The target was a STAS/SEC14 domain-containing protein from Pontibacter.

Target sequence: MILYENGFIRLEYDASTDLLYVDGPDVQEYALLRVYEASNIIVGAIGKYNIKRLLIDSSETIVDISHEDYKVVMNQFTRDLMKTSLQKVVRVATSDAARESGVEKYVKQVSQSAKPSLAFQNFTSRAAAIAWLRAE

Starting nanobody (VHH), numbered sequentially along the chain: QVQLQESGGGLVQAGGSLRLSCAASGSISDYGFVTWYRQAPGKQREWVATMVSEDRLFYASSVEGRFTLSRDNAKNTVYLQMNSLKPEDTAVYYCNLNQDLEHYWGQGTQVTVSS

Folding the sequences together gives this model.
């Protein structure tokens, strides 16, 4: 079921698995407000539908933002998610190691700080990510 | 249900200042976005400014440096301080709250800037 869609973000929900699929929106410095708007839409959908599991597929996402602003955006998003019913979040990353080098360390820090309310993991395989989300 | 009420509009000379208020009947959540729009007669509604959080404020290029967002959490109110006003700022100003996939609108407040 499509919960929300525009030219920037698409939210698809599978109620049978209680799993929200999001195509990760581009994260670009010149369009920072759109990034916050996308984050607000995701958080709003989780709150409205009491969603427990989130997959963000960032495998095709363009990331063109300063390291510092990326941390600020992701910290705000994580804090907002921790206020919802959400239990598990997974990000599907690109296999491009240069693009992922800073993100991996940040994901580890967020995973530790979000416990016990929110489990966070990063995968390069969508199938592995889905399997982890469905695991008890 | 959140209800919004704008206030603070009026008539002012060019170069003057006004402060608009957007008061909410319910709590504005930490992840709720407050946006100001304006609409002049015969024109489409125009984005003015968005408060994502107290630290994350965004402005249209036409108002940046002249308009400032702030909030008073105790009063459940967001403010738009408008300085160095120009005749082209004349419009009805609307407040919007976006949270939980819902949009809440105020009725608008008229701002008129005389030359």
């Amino acid at each position: 079921m499509i919960l929300y869609e525009n030219g920037f973000i698409r939210l698809e929900y599978d109620a049978s698995t209680d799993l929200l699929y999001v195509d990760g929106p581009d994260v670009q410095e010149y369009a920072l407000l759109r990034v916050y708007e996308a984050s607000n839409i995701i958080v709003g959908a989780i709150g409205k539908y009491n969603i427990k599991r989130l997959l963000i597929d960032s495998s095709e996402t363009i990331v063109d933002i300063s390291h510092e602003d990326y941390k600020v955006v992701m910290n705000q998003f994580t804090r907002d998610l921790m206020k919802t019913s959400l239990q598990k979040v997974v990000r599907v990353a690109t296999s491009d190691a240069a693009r992922e080098s800073g993100v991996e360390k940040y994901v580890k820090q967020v995973s530790q700080s979000a416990k016990p309310s929110l489990a966070f993991q990063n995968f390069t395989s969508r199938a592995a990510a889905i399997a982890w989300l469905r695991a008890e | 249900q959140v209800q919004l009420q704008e206030s603070g509009g009026g008539l002012v000379q060019a170069g003057g200042s006004l402060r608009l208020s957007c008061a909410a009947s319910g709590s504005i959540s930490d992840y709720g976005f407050v946006t100001w729009y304006r609409q002049a007669p015969g024109k489409q509604r125009e984005w003015v400014a968005t408060m994502v959080s107290e630290d994350r404020l965004f402005y249209a290029s036409s108002v940046e440096g002249r308009f400032t967002l702030s909030r008073d959490n105790a009063k459940n109110t967001v403010y738009l301080q408008m300085n160095s006003l120009k005749p082209e700022d004349t419009a009805v100003y609307y407040c919007n709250l976006n949270q939980d996939l819902e949009h809440y609108w105020g009725q608008g407040t008229q701002v008129t800037v005389s030359s």

All structures and binding effects described here are computed estimates that await experimental confirmation.

## Round 1

Together, T50L, F58I, D100N and L101W in the binder were predicted to strongly disfavor binding. In the starting design, which served as the first template, CDR2 residue Thr50 touched target Leu33, and Phe58 covered target Leu32, Leu33 and Tyr36. In CDR3, Asp100 grazed target Gly44 and Lys48, while Leu101 lay against those residues, Ile41 and Ala45. The variant could not be placed reliably on the target, and the loss could not be assigned to any one mutation.

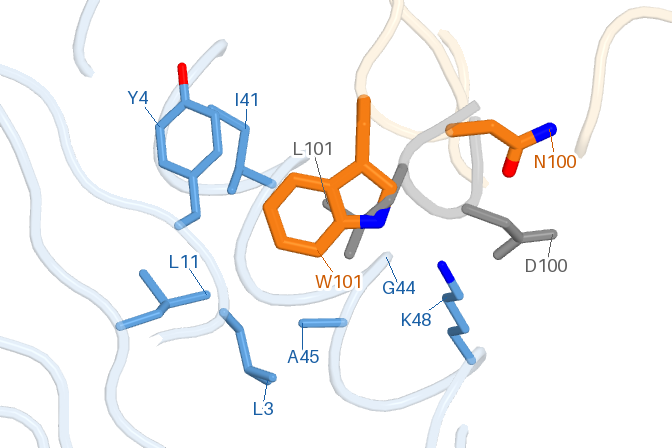
L101W and D100N near target Ile41, Gly44, Ala45 and Lys48, with old side chains in gray, new ones in orange and target residues in blue. Only one of the repeated predictions is pictured each time, with dashes for its possible hydrogen bonds; the text follows the consensus of the predictions, so the two can differ.

## Round 2

Once R56Y was in the sequence, predicted affinity was lower than the template's. Arg56 in CDR2 had formed a hydrogen bond to target Tyr36 and rested against Tyr36 and Val72. No dependable binding geometry emerged for the variant, possibly because a rigid aromatic ring fitted this site less easily than the flexible arginine.

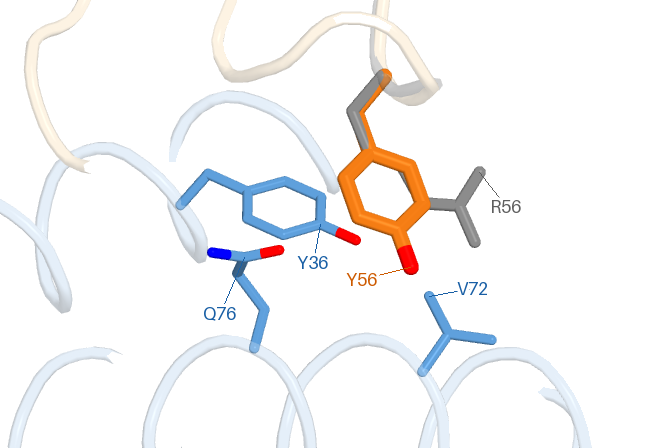
R56Y, overlaid on the template's pose, beside target Tyr36, Val72 and Gln76.

## Round 3

For Y31V with F58I, the computed binding verdict was strongly unfavorable. Tyr31 in CDR1 had contacted target Val43 and Asp80, and binder Phe58 had covered target Leu32, Leu33 and Tyr36. With both rings replaced by smaller, branched side chains, the binder's position became uncertain, perhaps reflecting poorer packing at two separate patches.

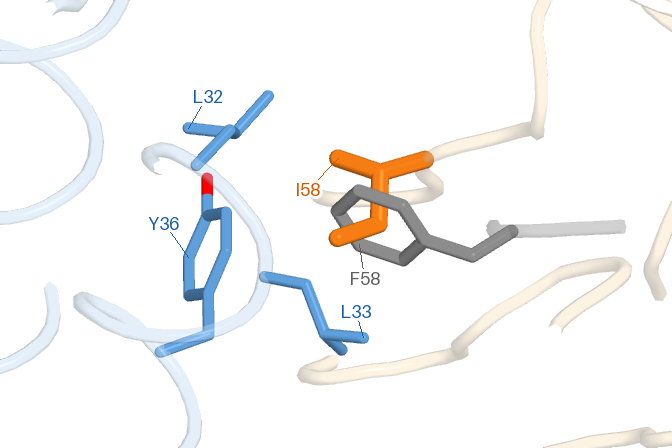
F58I with target Leu32, Leu33 and Tyr36.

## Round 4

The combination of D30A, Y31T, T50W and R56Y was predicted to disfavor binding. It removed the charge through which CDR1 residue Asp30 paired with target Lys83, the ring that met target Val43 and Asp80, and the arginine bonded to target Tyr36. It also put a bulky tryptophan where binder Thr50 had touched target Leu33. The modelled complex was too uncertain to reveal new contacts.

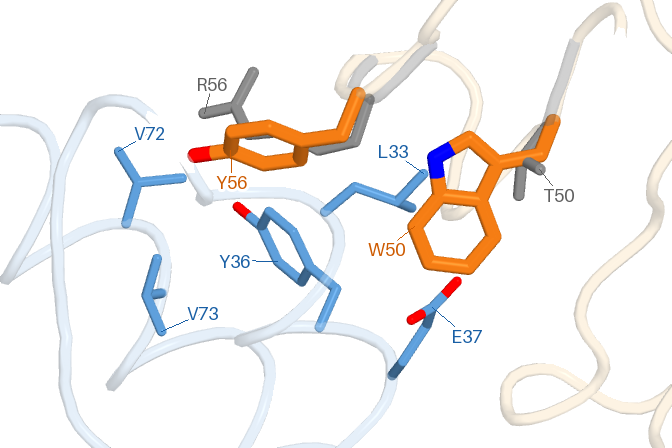
T50W and R56Y, overlaid on the template's pose, near target Leu33, Tyr36, Glu37 and Val72.

## Round 5

With F58I alone in the sequence, affinity was expected to be lower. The template's contacts from Phe58 to target Leu32, Leu33 and Tyr36 gave way to a poorly defined complex. A broad phenyl ring probably covered this hydrophobic patch better than a β-branched side chain could, so F58I may also have contributed to the losses in rounds 1 and 3.

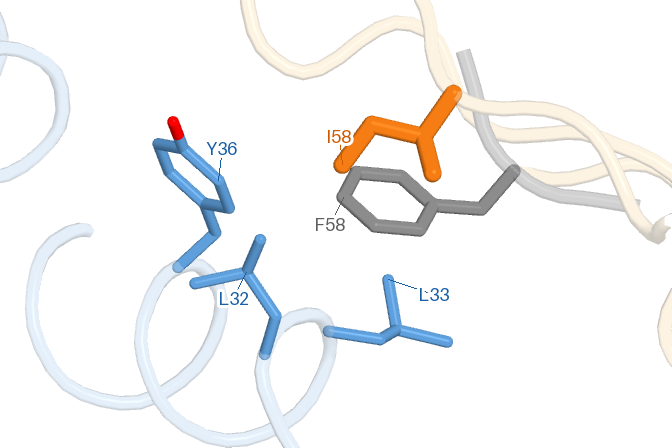
F58I beside target Leu32, Leu33 and Tyr36.

## Round 6

For T50R, the predicted effect on binding was strongly unfavorable. Binder Thr50 had sat against target Leu33, and the arginine variant had no well-supported placement. A long, charged side chain was plausibly hard to accommodate against a nonpolar leucine.

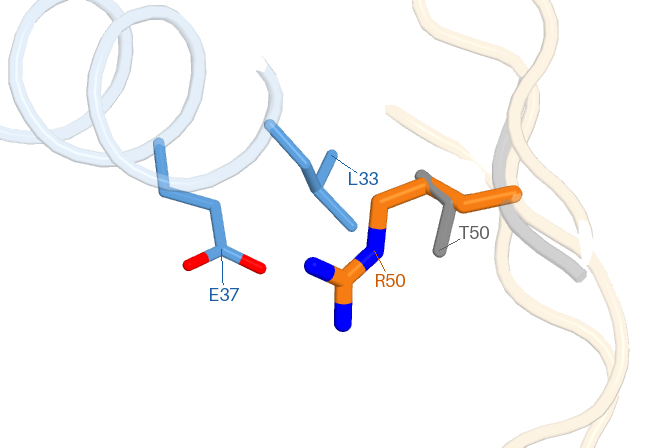
T50R, superimposed on the template's pose, with target Leu33 and Glu37.

## Round 7

Introduced together, Y31K, F33L, N98K and D100E were computed to disfavor binding heavily. In the template, CDR1 residue Phe33 lay across target Tyr36, Glu37 and Asn40, and binder Tyr31 met target Val43 and Asp80. CDR3 made only glancing contact through Asn98 (with target Asn40) and Asp100 (with target Gly44 and Lys48). Losing both rings while adding lysines may have been costly, but no trustworthy structure was available to show this.

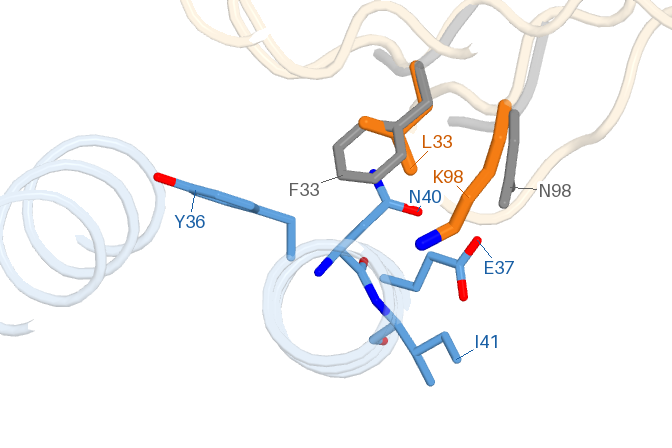
F33L and N98K, overlaid on the template's pose, near target Tyr36, Glu37, Asn40 and Ile41.

## Round 8

Once R56I was in place, predicted affinity was higher. Ile56 gave up the arginine's hydrogen bond to target Tyr36, but kept the packing against Tyr36 and Val72 and also reached target Gln76. Read alongside R56Y, this suggested that the hydrogen bond was dispensable and that a compact aliphatic group suited the site better than a charged chain or a phenol ring. The variant became the template.

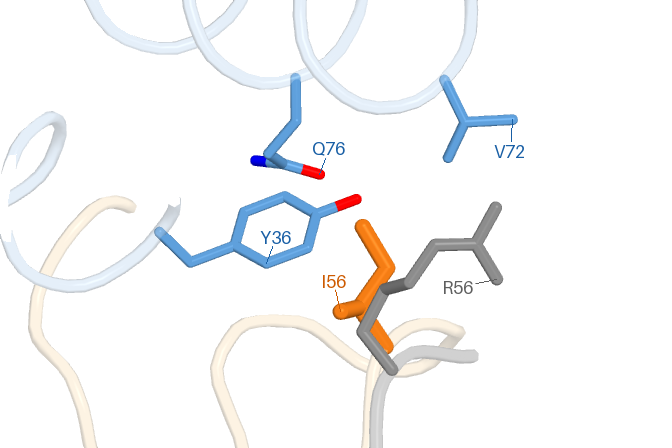
R56I with target Tyr36, Val72 and Gln76.

## Round 9

For Y31W, F33L, F58H and L101I, the modelled binding verdict was strongly unfavorable. All four positions had supplied packing, including Leu101 against target Ile41, Gly44 and Ala45, and the variant found no convincing orientation. Although the substitutions were fairly conservative, they changed shape or polarity in all three CDRs at once, and their separate effects remained unknown.

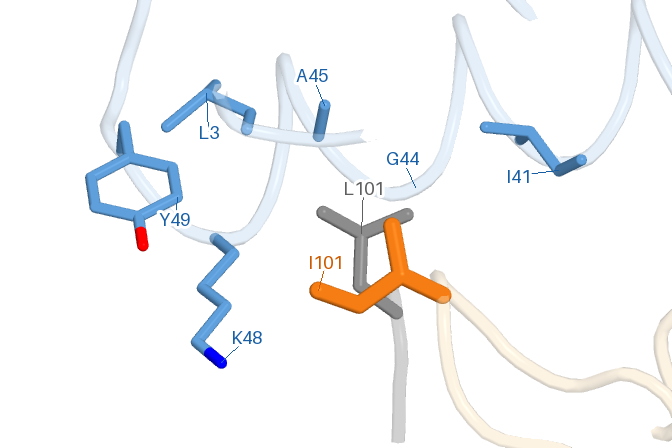
L101I among target Leu3, Ile41, Gly44, Ala45, Lys48 and Tyr49.

## Round 10

Y31D and E102W in the binding loops were predicted to strongly disfavor binding. Glu102 in CDR3 had formed a salt bridge with target Lys48, which tryptophan cannot make. Binder Tyr31 had leaned on target Val43 and Asp80, so an aspartate there risked charge repulsion. Both explanations remained inferences, because the variant's binding mode was unresolved.

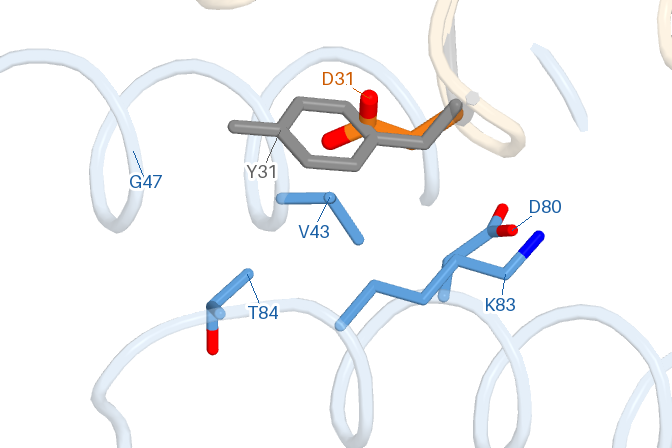
Y31D, superimposed on the template's pose, near target Val43, Asp80 and Lys83.

## Round 11

With N98F and D100I in the sequence, computed affinity was much higher. Whereas binder Asn98 had only brushed target Asn40, Phe98 settled against Asn40 and Ile41. Binder Ile100 pressed against target Lys48, which the aspartate had scarcely reached. Elsewhere, the backbone of binder Tyr31 gained a hydrogen bond to target Asn40, and binder Leu101 met target Tyr4. The nonpolar side chains apparently filled a loose part of the interface, although neither was tested alone. Both were carried into the new template.

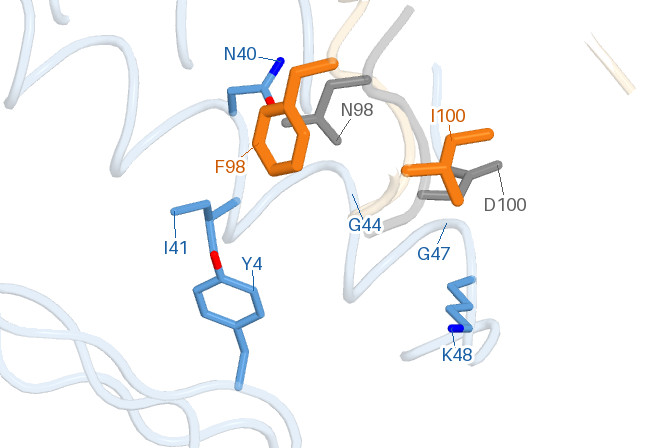
N98F and D100I with target Tyr4, Asn40, Ile41 and Lys48.

## Round 12

For Y31T, V52F, D55G and I100D, the predicted binding verdict was favorable. In CDR2, Val52 had touched only target Tyr36, whereas Phe52 spanned Leu33, Tyr36, Glu37 and Asn40. Binder Thr31 lay against target Asn40, Val43 and Gly44, giving up the tyrosine's contact with Asp80 and the backbone hydrogen bond to Asn40. The restored Asp100 exchanged packing against target Lys48 for a backbone hydrogen bond, and binder position 55 made no lasting contact before or after.

Binder Phe33 gained target Ile41 while losing Tyr36, framework Trp47 reached target Tyr30, and binder Leu101 reached target Leu3. Binder Asp30 lost its packing and salt bridge with target Lys83. Broader packing may have outweighed these losses, but no single mutation could be credited. All four entered the template.

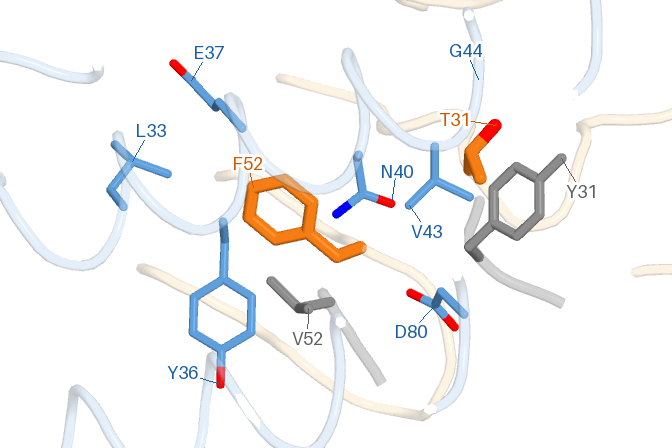
Y31T and V52F with target Leu33, Tyr36, Glu37, Asn40, Val43 and Gly44.

## Round 13

F58D within CDR2 was predicted to disfavor binding sharply. It put a small, charged group in place of the ring covering target Leu32, Leu33 and Tyr36, and the complex could no longer be modelled with confidence. As with F58I, the result pointed to a need for a broad nonpolar surface here.

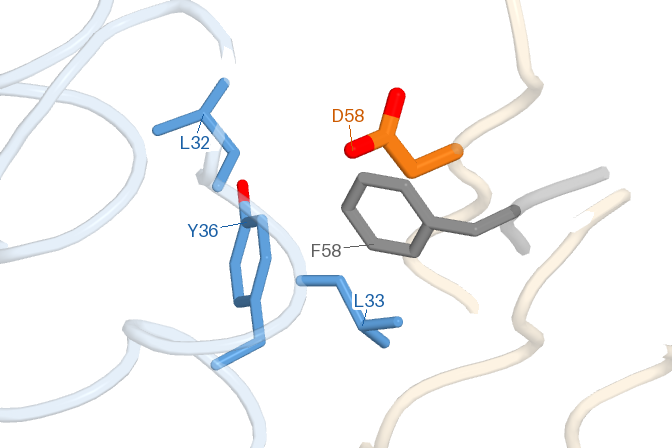
F58D beside target Leu32, Leu33 and Tyr36.

## Round 14

Once F52L, E54L, F98V and D100W were introduced, expected affinity was much lower. Binder Leu52 kept target Tyr36 and Glu37 but lost Leu33 and Asn40, and Val98 made no stable contact where Phe98 had met target Tyr4 and Ile41. Binder Thr31 and Trp47 also lost target Gly44 and Tyr30, respectively.

There were local gains. CDR2 residue Leu54 touched target Gln76 and removed a negative charge near target Asp80. Binder Trp100 kept the backbone hydrogen bond while lying along target Gly44, Gly47 and Lys48, and binder Glu102 formed a salt bridge with that lysine. These gains seemingly could not offset the lost aromatic packing.

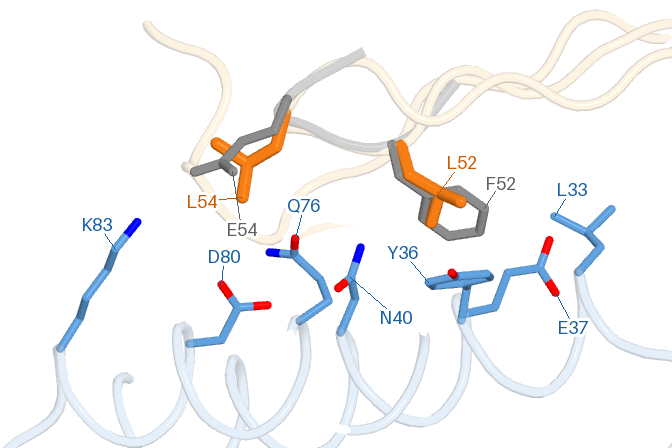
F52L and E54L near target Leu33, Tyr36, Glu37, Asn40, Gln76 and Asp80.

## Round 15

For F52Y, the computed verdict on binding was strongly unfavorable. Tyr52 retained target Tyr36 and Asn40 but lost Leu33 and Glu37. Binder Thr31 parted from target Gly44, and CDR3 residue His103 lost its hydrogen bond to target Tyr4, although binder Leu101 gained contact with that residue. The added hydroxyl probably fitted poorly in a snug site and shifted the wider interface.

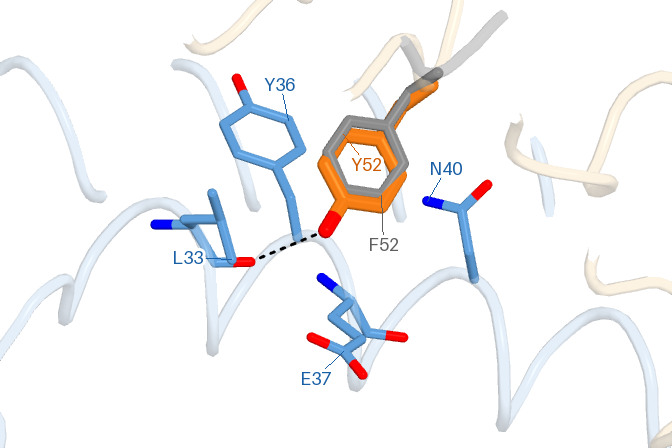
F52Y with target Leu33, Tyr36, Glu37 and Asn40.

## Round 16

T50Y and F98E within the binding region were predicted to strongly disfavor binding. Binder Thr50 had touched target Leu33, and binder Phe98 had rested on target Tyr4 and Ile41. The variant's contacts could not be established. Crowding at position 50 and a charge facing nonpolar surface at position 98 were both plausible causes.

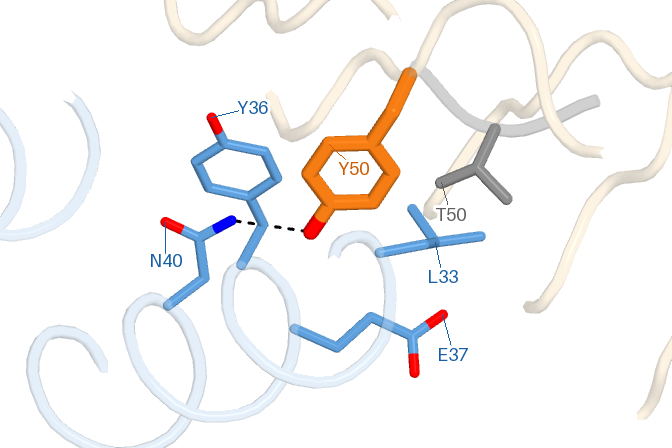
T50Y near target Leu33, Tyr36, Glu37 and Asn40.

## Round 17

With F52I and F58L in the sequence, modelled affinity was much lower. Ile52 held only target Tyr36, losing Leu33, Glu37 and Asn40, whereas Leu58 kept the same partners as Phe58. Binder Thr31 traded its packing against target Val43 and Gly44 for a backbone hydrogen bond to Asn40. Binder Phe33 moved from target Ile41 to Tyr36, and binder Leu101 picked up Ile41. The contacts pointed toward position 52, but a cost from F58L could not be excluded.

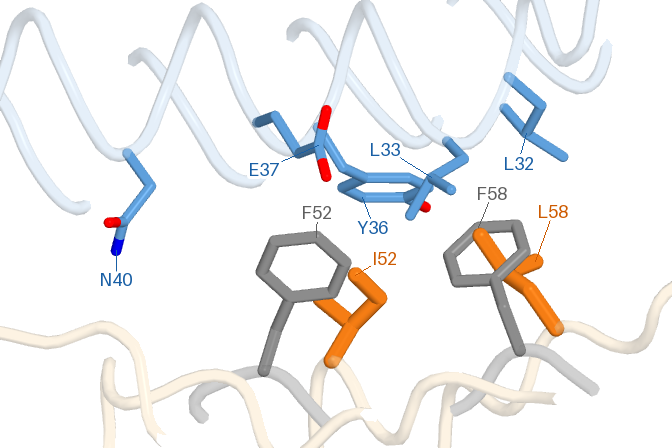
F58L and F52I with target Leu32, Leu33, Tyr36, Glu37 and Asn40.

## Round 18

For L101M, the predicted binding verdict was neutral. Leu101 had touched target Leu3 and Ala45, while Met101 touched target Ile41, Gly44 and Ala45. One set of nonpolar contacts appeared to substitute for another, and the template kept its leucine.

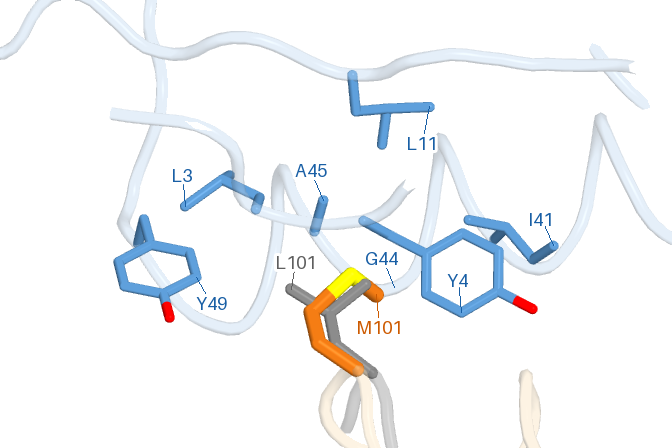
L101M among target Leu3, Ile41, Gly44 and Ala45.

## Final design and target preferences

The best design came from round 12 and was predicted to bind far better than the starting nanobody. It carried Y31T, V52F, D55G, R56I and N98F, position 100 having returned to aspartate, and its interface was modelled with confidence.

Final sequence: QVQLQESGGGLVQAGGSLRLSCAASGSISDTGFVTWYRQAPGKQREWVATMFSEGILFYASSVEGRFTLSRDNAKNTVYLQMNSLKPEDTAVYYCNLFQDLEHYWGQGTQVTVSS

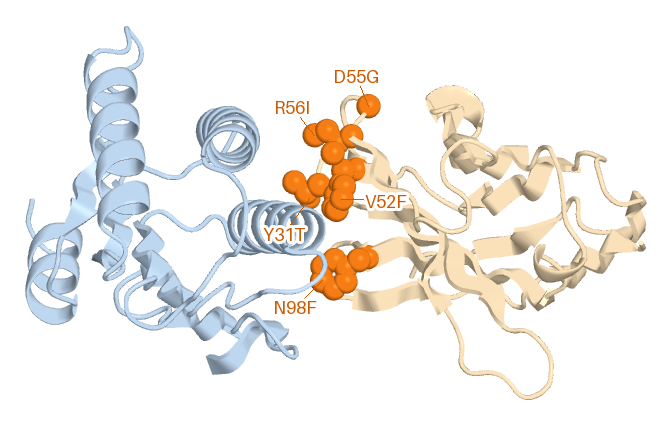
The whole final complex, with the target in pale blue, the binder in pale orange and side chains that differ from the start as orange spheres.

The predictions favored close, largely nonpolar packing along the target's helical surface from Leu32 to Ala45. Binder phenylalanines carried much of it: Phe58 on target Leu32, Leu33 and Tyr36; Phe52 on target Leu33, Tyr36, Glu37 and Asn40; Phe33 on target Glu37, Asn40 and Ile41; and Phe98 on target Tyr4 and Ile41. Single mutations supported phenylalanine at positions 52 and 58, whereas the evidence at 33 and 98 came only from combinations.

Around these rings, the favored binder had a compact aliphatic residue at 56, small threonines at 31 and 50, and Trp47 against target Tyr30 and Leu33, with leucine or methionine serving about equally at 101. Hydrogen bonds joined binder Asp100 to target Lys48, through the backbone, and binder His103 to target Tyr4. The predictions argued against tyrosine at 52 or 56, isoleucine or aspartate at 58, and arginine at 50. Less directly, they also discouraged other bulky residues at 50, charges at 31 or 98, and smaller aliphatic side chains in place of the central phenylalanines.